# Designing a helical minibinder against a PadR family regulator

The site on this Actinomycetes PadR family transcriptional regulator poses a mixed chemical problem. Tyrosines and a methionine offer surface to bury, but they lie among exposed backbone and charged side chains that need water or polar partners. A 75-residue minibinder has to accommodate both. All structures and binding effects described here come from prediction rather than measurement.

Target sequence: MDGPRGPGGPRGRGGRRGHGPRGGRAGRGDVRVTILRLLSEEPMHGYQLMQTISERSHGRWTPSAGAVYPTLSALADEGLITLVETDGRKLATLTEAGTAHVEQHRADWADPFADAEASEGPELPALMHELHGAVRHAAQAATGAQRVRIGEILAQARKDVYAALAGGEDDTATPGPGDAS

Starting binder: SNLSPGEQGMRQIRKNPMQKLLQEARDAVAKFEAGKLAEEMRQAQIDMLKEPIFFSGKEFPALAEQARELLRKLQ

Folding the sequences together gives this model.
């Protein structure tokens, strides 16, 4: 059997071509564009940029230092930002050229947070991660009575999650919400 | 040291972001010692490590010291 070493399946390739000026949608995870857009709001440190991206994406995009800091250096080398050491940390600020660059290209750039803004609520995996940390701390530090109480909280939370899925938003269709309580 | 368990829990929540940054830096140091870290990435970690040194010096002095140690290994 001759394995599909070539294109494997000739489907879908054409749809992604012809995206020159339209590249804004593909730039959703584009660190460079996102940094420039955020700095057009206010000067920020690299850590603030990382935090802001994580917060506005509701945890869906948490760029590493290795993604953010080299991009800041490149933007500074291009003359689009300045990096000024303040309180032992570098503050990034758009230059006049950087501001003009953002104004010139903003319409062509996707909003990197548009999908997150259209989200139907909080990012459940991120919330679960934070809860797991709190419970892990409690397992190491709580008294027996506190462990019992935390266990009751978790058991009730599980029930409440299923109740939300089953009845809260579709009471018009739920056959017996009174039975579920 | 005299914090209740609940106060220690809240302190840990403030500490967790710094520990995550230090873990990224530890991974970078391992790559650097193996000769597998690009110079641009080395400099990124150096710049990043200044944040936990700055923020942790009073409240989390052990984290600040860990950050200084990692910084020394990258320089």
């Amino acid at each position: 059997m001759d394995g599909p070493r070539g294109p494997g399946g000739p489907r879908g390739r054409g749809g992604r071509r012809g995206h020159g000026p339209r590249g804004g949608r593909a730039g959703r995870g584009d660190v460079r564009v996102t940094i420039l857009r955020l700095l057009s709001e206010e000067p920020m440190h690299g850590y603030q940029l990382m935090q802001t991206i994580s917060e506005r994406s509701h945890g869906r995009w948490t760029p590493s230092a290795g993604a953010v800091y080299p991009t800041l250096s490149a933007l500074a080398d291009e003359g689009l930002i300045t990096l000024v050491e303040t309180d032992g940390r570098k503050l990034a600020t758009l230059t006049e050229a950087g501001t003009a660059h953002v104004e010139q290209h903003r319409a062509d750039w996707a909003d990197p947070f548009a999908d997150a803004e259209a989200s139907e609520g909080p990012e459940l995996p991120a919330l679960m991660h934070e809860l797991h940390g709190a419970v892990r701390h409690a397992a190491q530090a709580a008294t027996g009575a506190q462990r019992v109480r935390i266990g009751e909280i978790l058991a009730q939370a599980r029930k409440d999650v299923y109740a939300a899925l089953a009845g809260g938003e579709d009471d018009t269709a739920t056959p017996g919400p009174g039975d579920a309580s | 040291s005299n914090l209740s368990p609940g106060e220690q829990g809240m302190r840990q929540i403030r500490k967790n972001p710094m520990q995550k940054l230090l873990q990224e830096a530890r991974d970078a140091v391992a790559k650097f010692e193996a000769g597998k870290l690009a110079e641009e990435m080395r400099q990124a970690q150096i710049d990043m490590l200044k944040e936990p040194i700055f923020f942790s010096g009073k409240e989390f002095p052990a984290l600040a010291e860990q950050a200084r140690e990692l910084l020394r290994k990258l320089q």

At the start, binder helix 1 sets L21 against target Y47 and M50. Helix 2 runs past target P70 and Y69, with binder D47 and E51 forming salt bridges to target K90 and R89, respectively. Each mutant is built on and compared with the incumbent, the leading design at that point. Swaps always name binder residues.

## Helix 2 and the following loop

The first mutant is A44K+F60N. Binder A44 rests against target Y69 and P70, while F60, in a loop, has no consistent partner on the target. Predicted binding is reduced, and the mutant cannot be placed reliably. Lysine may be too long for the alanine's space, or losing the phenylalanine may unsettle the binder's fold; the pair cannot separate these possibilities.

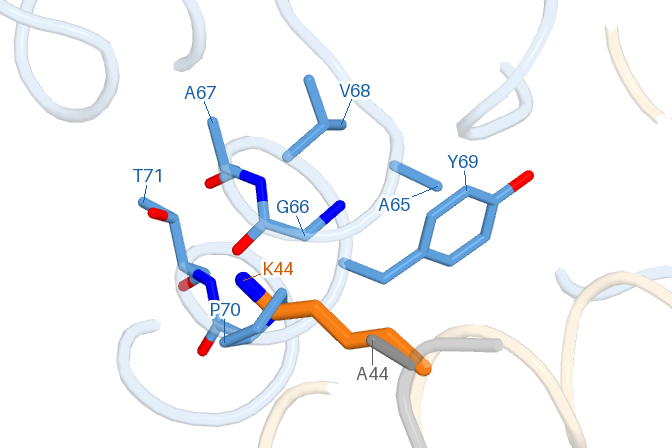
A44K near target Y69 and P70, with the old side chain gray, the new one orange and target residues blue. These views use one predicted model apiece and draw its polar contacts as dashes; the description keeps to bonds found in a majority of the models.

K50F replaces a helix 2 lysine that only grazes target E85 and G88. Predicted binding is sharply reduced, leaving no dependable model of the complex. A flexible cation plausibly suits this acidic edge better than a hydrophobic ring does.

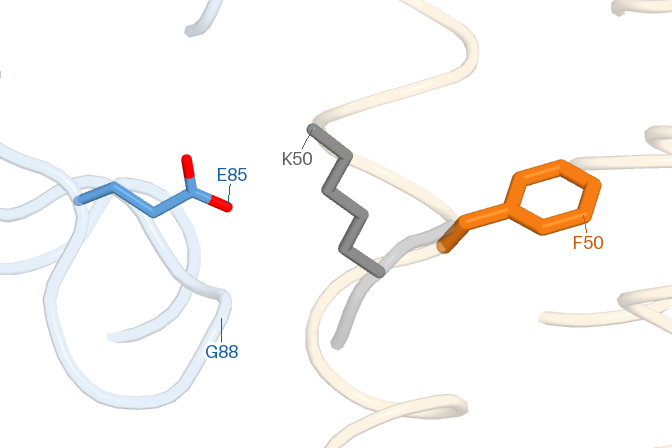
K50F beside target E85 and G88.

K50Y puts tyrosine in place of the same lysine, at the fringe of target E85 and G88. Here too predicted binding is reduced, though less severely, and the placement is uncertain. The hydroxyl may make a ring more tolerable, but both aromatics give up the positive charge. The starting design remains the incumbent.

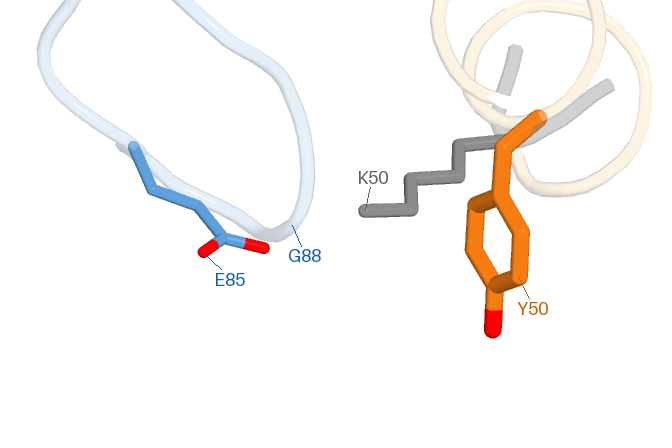
K50Y beside target E85 and G88.

## Across both helices

K20Y+E24V alters helix 1. Binder K20 has no stable contact, whereas E24 lies against target S64 and A65 and hydrogen-bonds to the backbone of A65 and G66. The pair reduces predicted binding and yields no trustworthy pose. Valine's side chain cannot make those hydrogen bonds, although the new tyrosine could also be responsible.

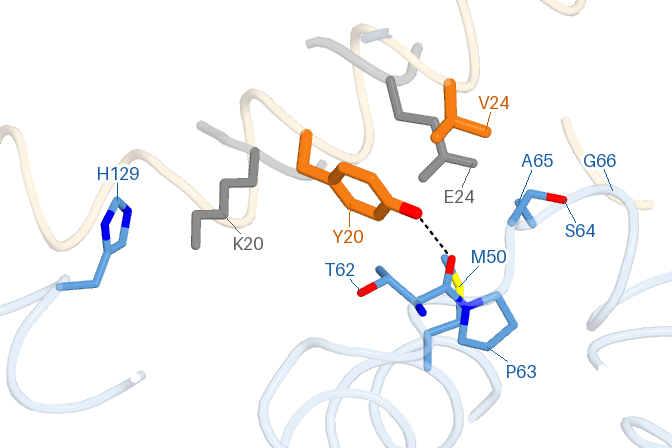
K20Y+E24V near target T62, S64, A65 and G66.

P17L+E51K changes a helix 1 proline that brushes target Y47, along with the helix 2 glutamate that touches Y47 and pairs with target R89. A large reduction in predicted binding follows, with no settled binding mode. Putting lysine opposite arginine is the likely liability, but neither swap is tested alone.

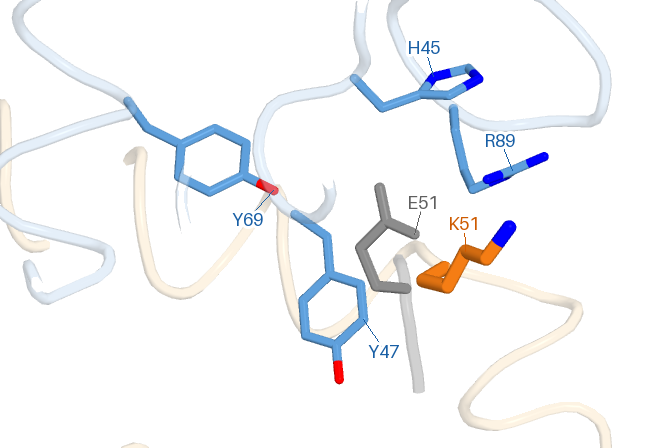
E51K among target H45, Y47, Y69 and R89.

In E40Q+F55Y, both swaps fall in helix 2, where E40 contacts target P70 and F55 leans on target R89. Predicted binding is greatly reduced. The swaps look conservative, removing a charge and adding a hydroxyl, and without a reliable pose the loss goes unexplained.

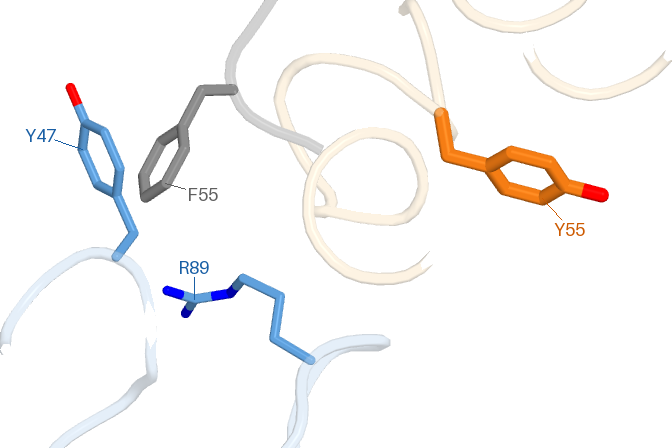
F55Y near target Y47 and R89.

G6A+P17M lies within helix 1. Binder G6 makes no lasting contact, and P17 just reaches target Y47. Predicted binding is greatly improved, and this mutant becomes the incumbent.

The binder shifts position, and M17 spreads across target Y47, M50, Q51, S54 and T62. Binder M10 now meets target E55, and I13 meets S54 and E55, while binder D47 loses its close packing with target K90. A6 still has no regular partner. Methionine's long, flexible side chain probably fills surface that proline cannot reach. Both swaps may also steady the helix, so the credit belongs to the pair.

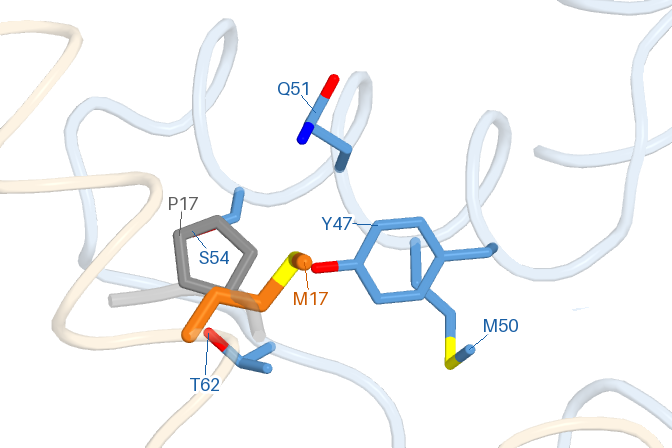
P17M among target Y47, M50, Q51, S54 and T62.

## The side facing target R89 and K90

F54E replaces a helix 2 phenylalanine lying against target R89. The swap improves predicted binding and is carried forward. Binder E54 keeps the contact, and its negative charge likely complements the arginine, although a salt bridge appears only in later models.

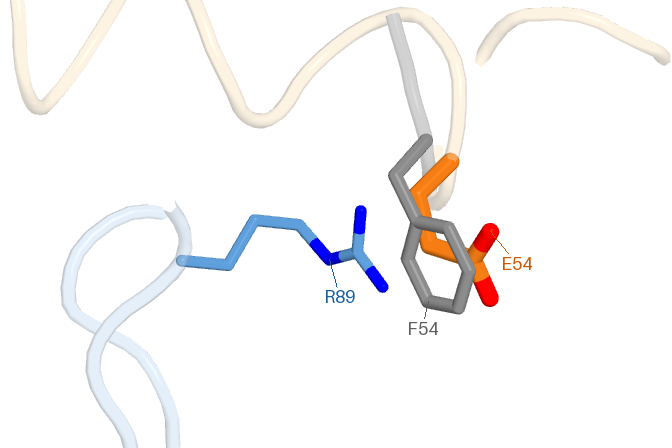
F54E beside target R89.

E40D+F55Q shortens the glutamate touching target P70 and removes a ring that, in the incumbent, sits against target H45, Y47 and Q48. Predicted binding is reduced. Neither new residue holds a contact, and binder E54 leaves target R89, though binder M48 picks up target M50. Lost contact at either position, or both, could account for the result.

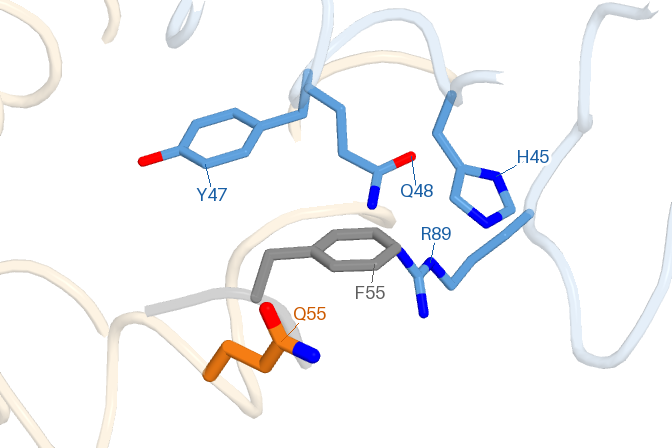
F55Q near target H45, Y47, Q48 and R89.

D47E lengthens the helix 2 aspartate that touches target Y69 and forms a salt bridge with K90. With this swap, predicted binding is reduced. Yet E47 keeps both interactions, binder M41 gains target G66, and binder E54 bridges to target R89. The contacts do not explain the loss.

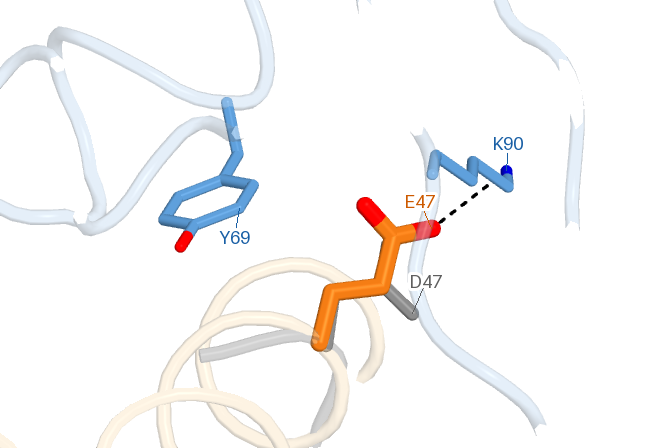
D47E beside target Y69 and K90.

E51N acts on a glutamate that now lies against target Y47 and R89, hydrogen-bonding to the Y47 backbone and to Y69. The result is reduced predicted binding. N51 still touches Y47 and R89 but makes neither hydrogen bond, probably because it is shorter and uncharged. Binder D47 trades its salt bridge to target K90 for a hydrogen bond to Y69 and contact with R89. Binder E40 loses target P70, while M41 gains G66.

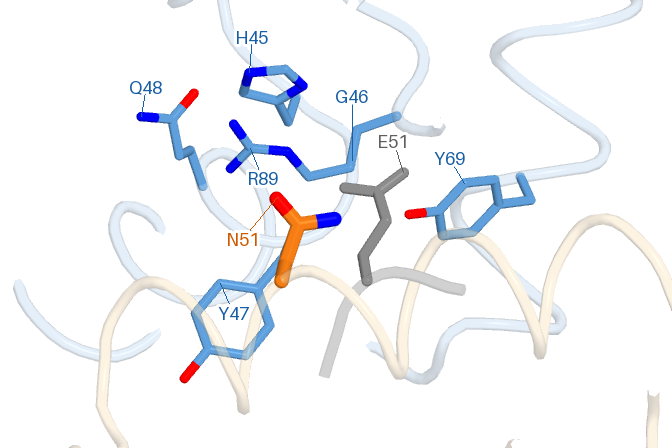
E51N among target H45, G46, Y47, Y69 and R89.

## Around target Y47 and A65

P52M replaces a proline inside helix 2 that contacts target Y47. Predicted binding is improved, making this the new incumbent. M52 keeps that contact, binder M48 gains target Y47 and M50, and binder E51 adds a hydrogen bond to the target's G46 backbone. Binder E24, however, loses its hold on target A65 and G66. Removing proline restores a backbone NH and may let the helix settle more closely around the tyrosine.

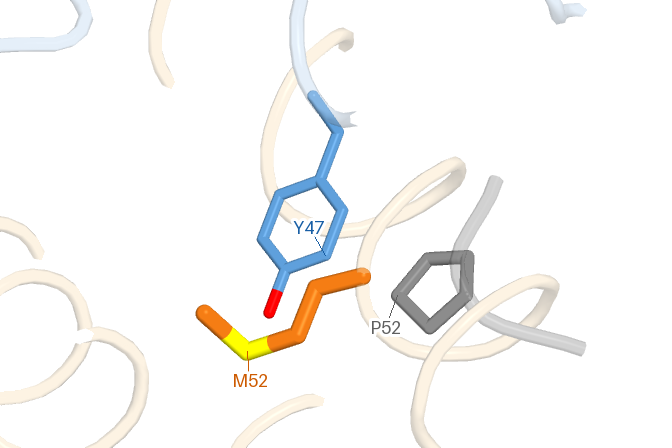
P52M beside target Y47.

Q45M changes a helix 2 glutamine that skims target A65. Predicted binding is essentially unchanged, so the swap is not kept. M45 sits more fully against A65 and binder E24 regains its backbone hydrogen bonds, but binder M48 loses target Y47 and M50. These shifts may cancel.

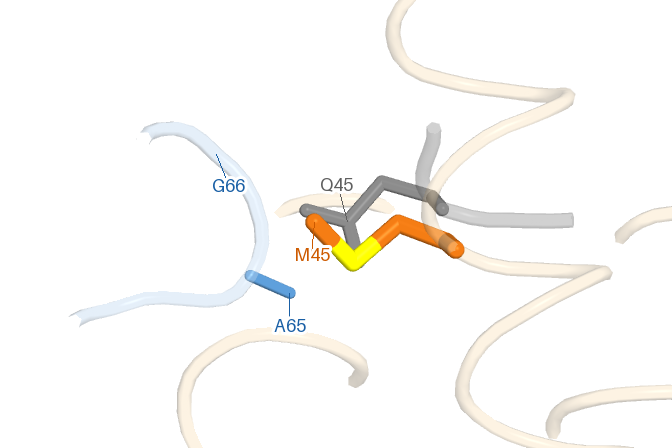
Q45M near target A65 and G66.

Q45N shortens the same glutamine at the edge of target A65. It leaves predicted binding about unchanged, and the incumbent stands. N45 makes similarly faint contact, and binder M17 loses target M50. This position seems to contribute little.

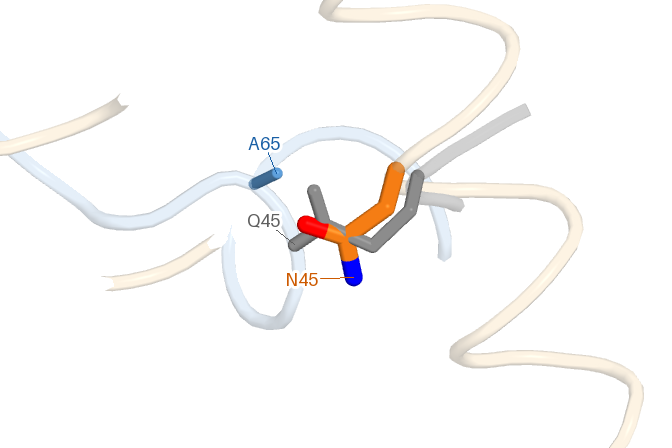
Q45N beside target A65.

F55N removes the ring resting on target H45, Y47 and Q48. Again predicted binding is effectively unchanged, and the swap is dropped. N55 retains only Y47, while binder E51 and S56 lose contacts with that tyrosine. The ring appears dispensable here despite its broad footprint. This casts some suspicion on E40D in the earlier pair, though the background and the replacement at 55 differ.

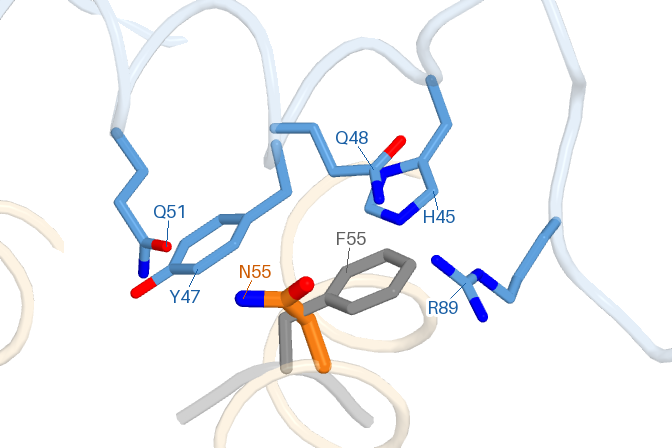
F55N near target H45, Y47 and Q48.

## What this target wants

The best design overall carries G6A+P17M+P52M+F54E. Its predicted binding is greatly improved over the start, and its interface is modelled with confidence.

Final binder: SNLSPAEQGMRQIRKNMMQKLLQEARDAVAKFEAGKLAEEMRQAQIDMLKEMIEFSGKEFPALAEQARELLRKLQ

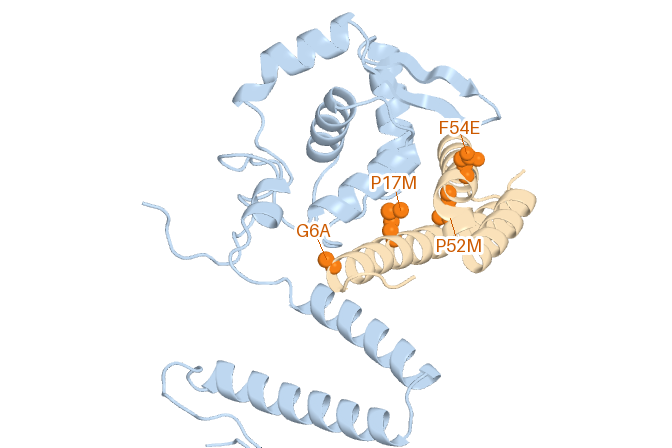
The final complex, with the target pale blue, the binder pale orange and side chains that differ from the start as orange spheres.

The predictions favor flexible hydrophobic side chains around target Y47 and M50. Binder M17, L21 and M48 reach both, and M52 adds to the cover on Y47. Methionine is preferred to proline at 52, and at 17 when accompanied by A6. Binder M10, I13 and R14 extend the interface toward target S54 and E55, though they are never varied.

Beside this patch, the predictions favor acids of particular lengths. Binder position 47 suits aspartate, facing target K90. Position 51 suits glutamate, reaching target Y69 and the backbone of G46, Y47 and K90, and glutamate at 54 pairs with target R89.

The changes to avoid are aromatics at binder position 50, a longer acid at 47 and a shorter, neutral residue at 51. Lysine at 44 or 51 and swaps at 40 are suspect, but only from paired edits. Position 45 tolerates methionine or asparagine, and 55 tolerates asparagine, with no predicted gain.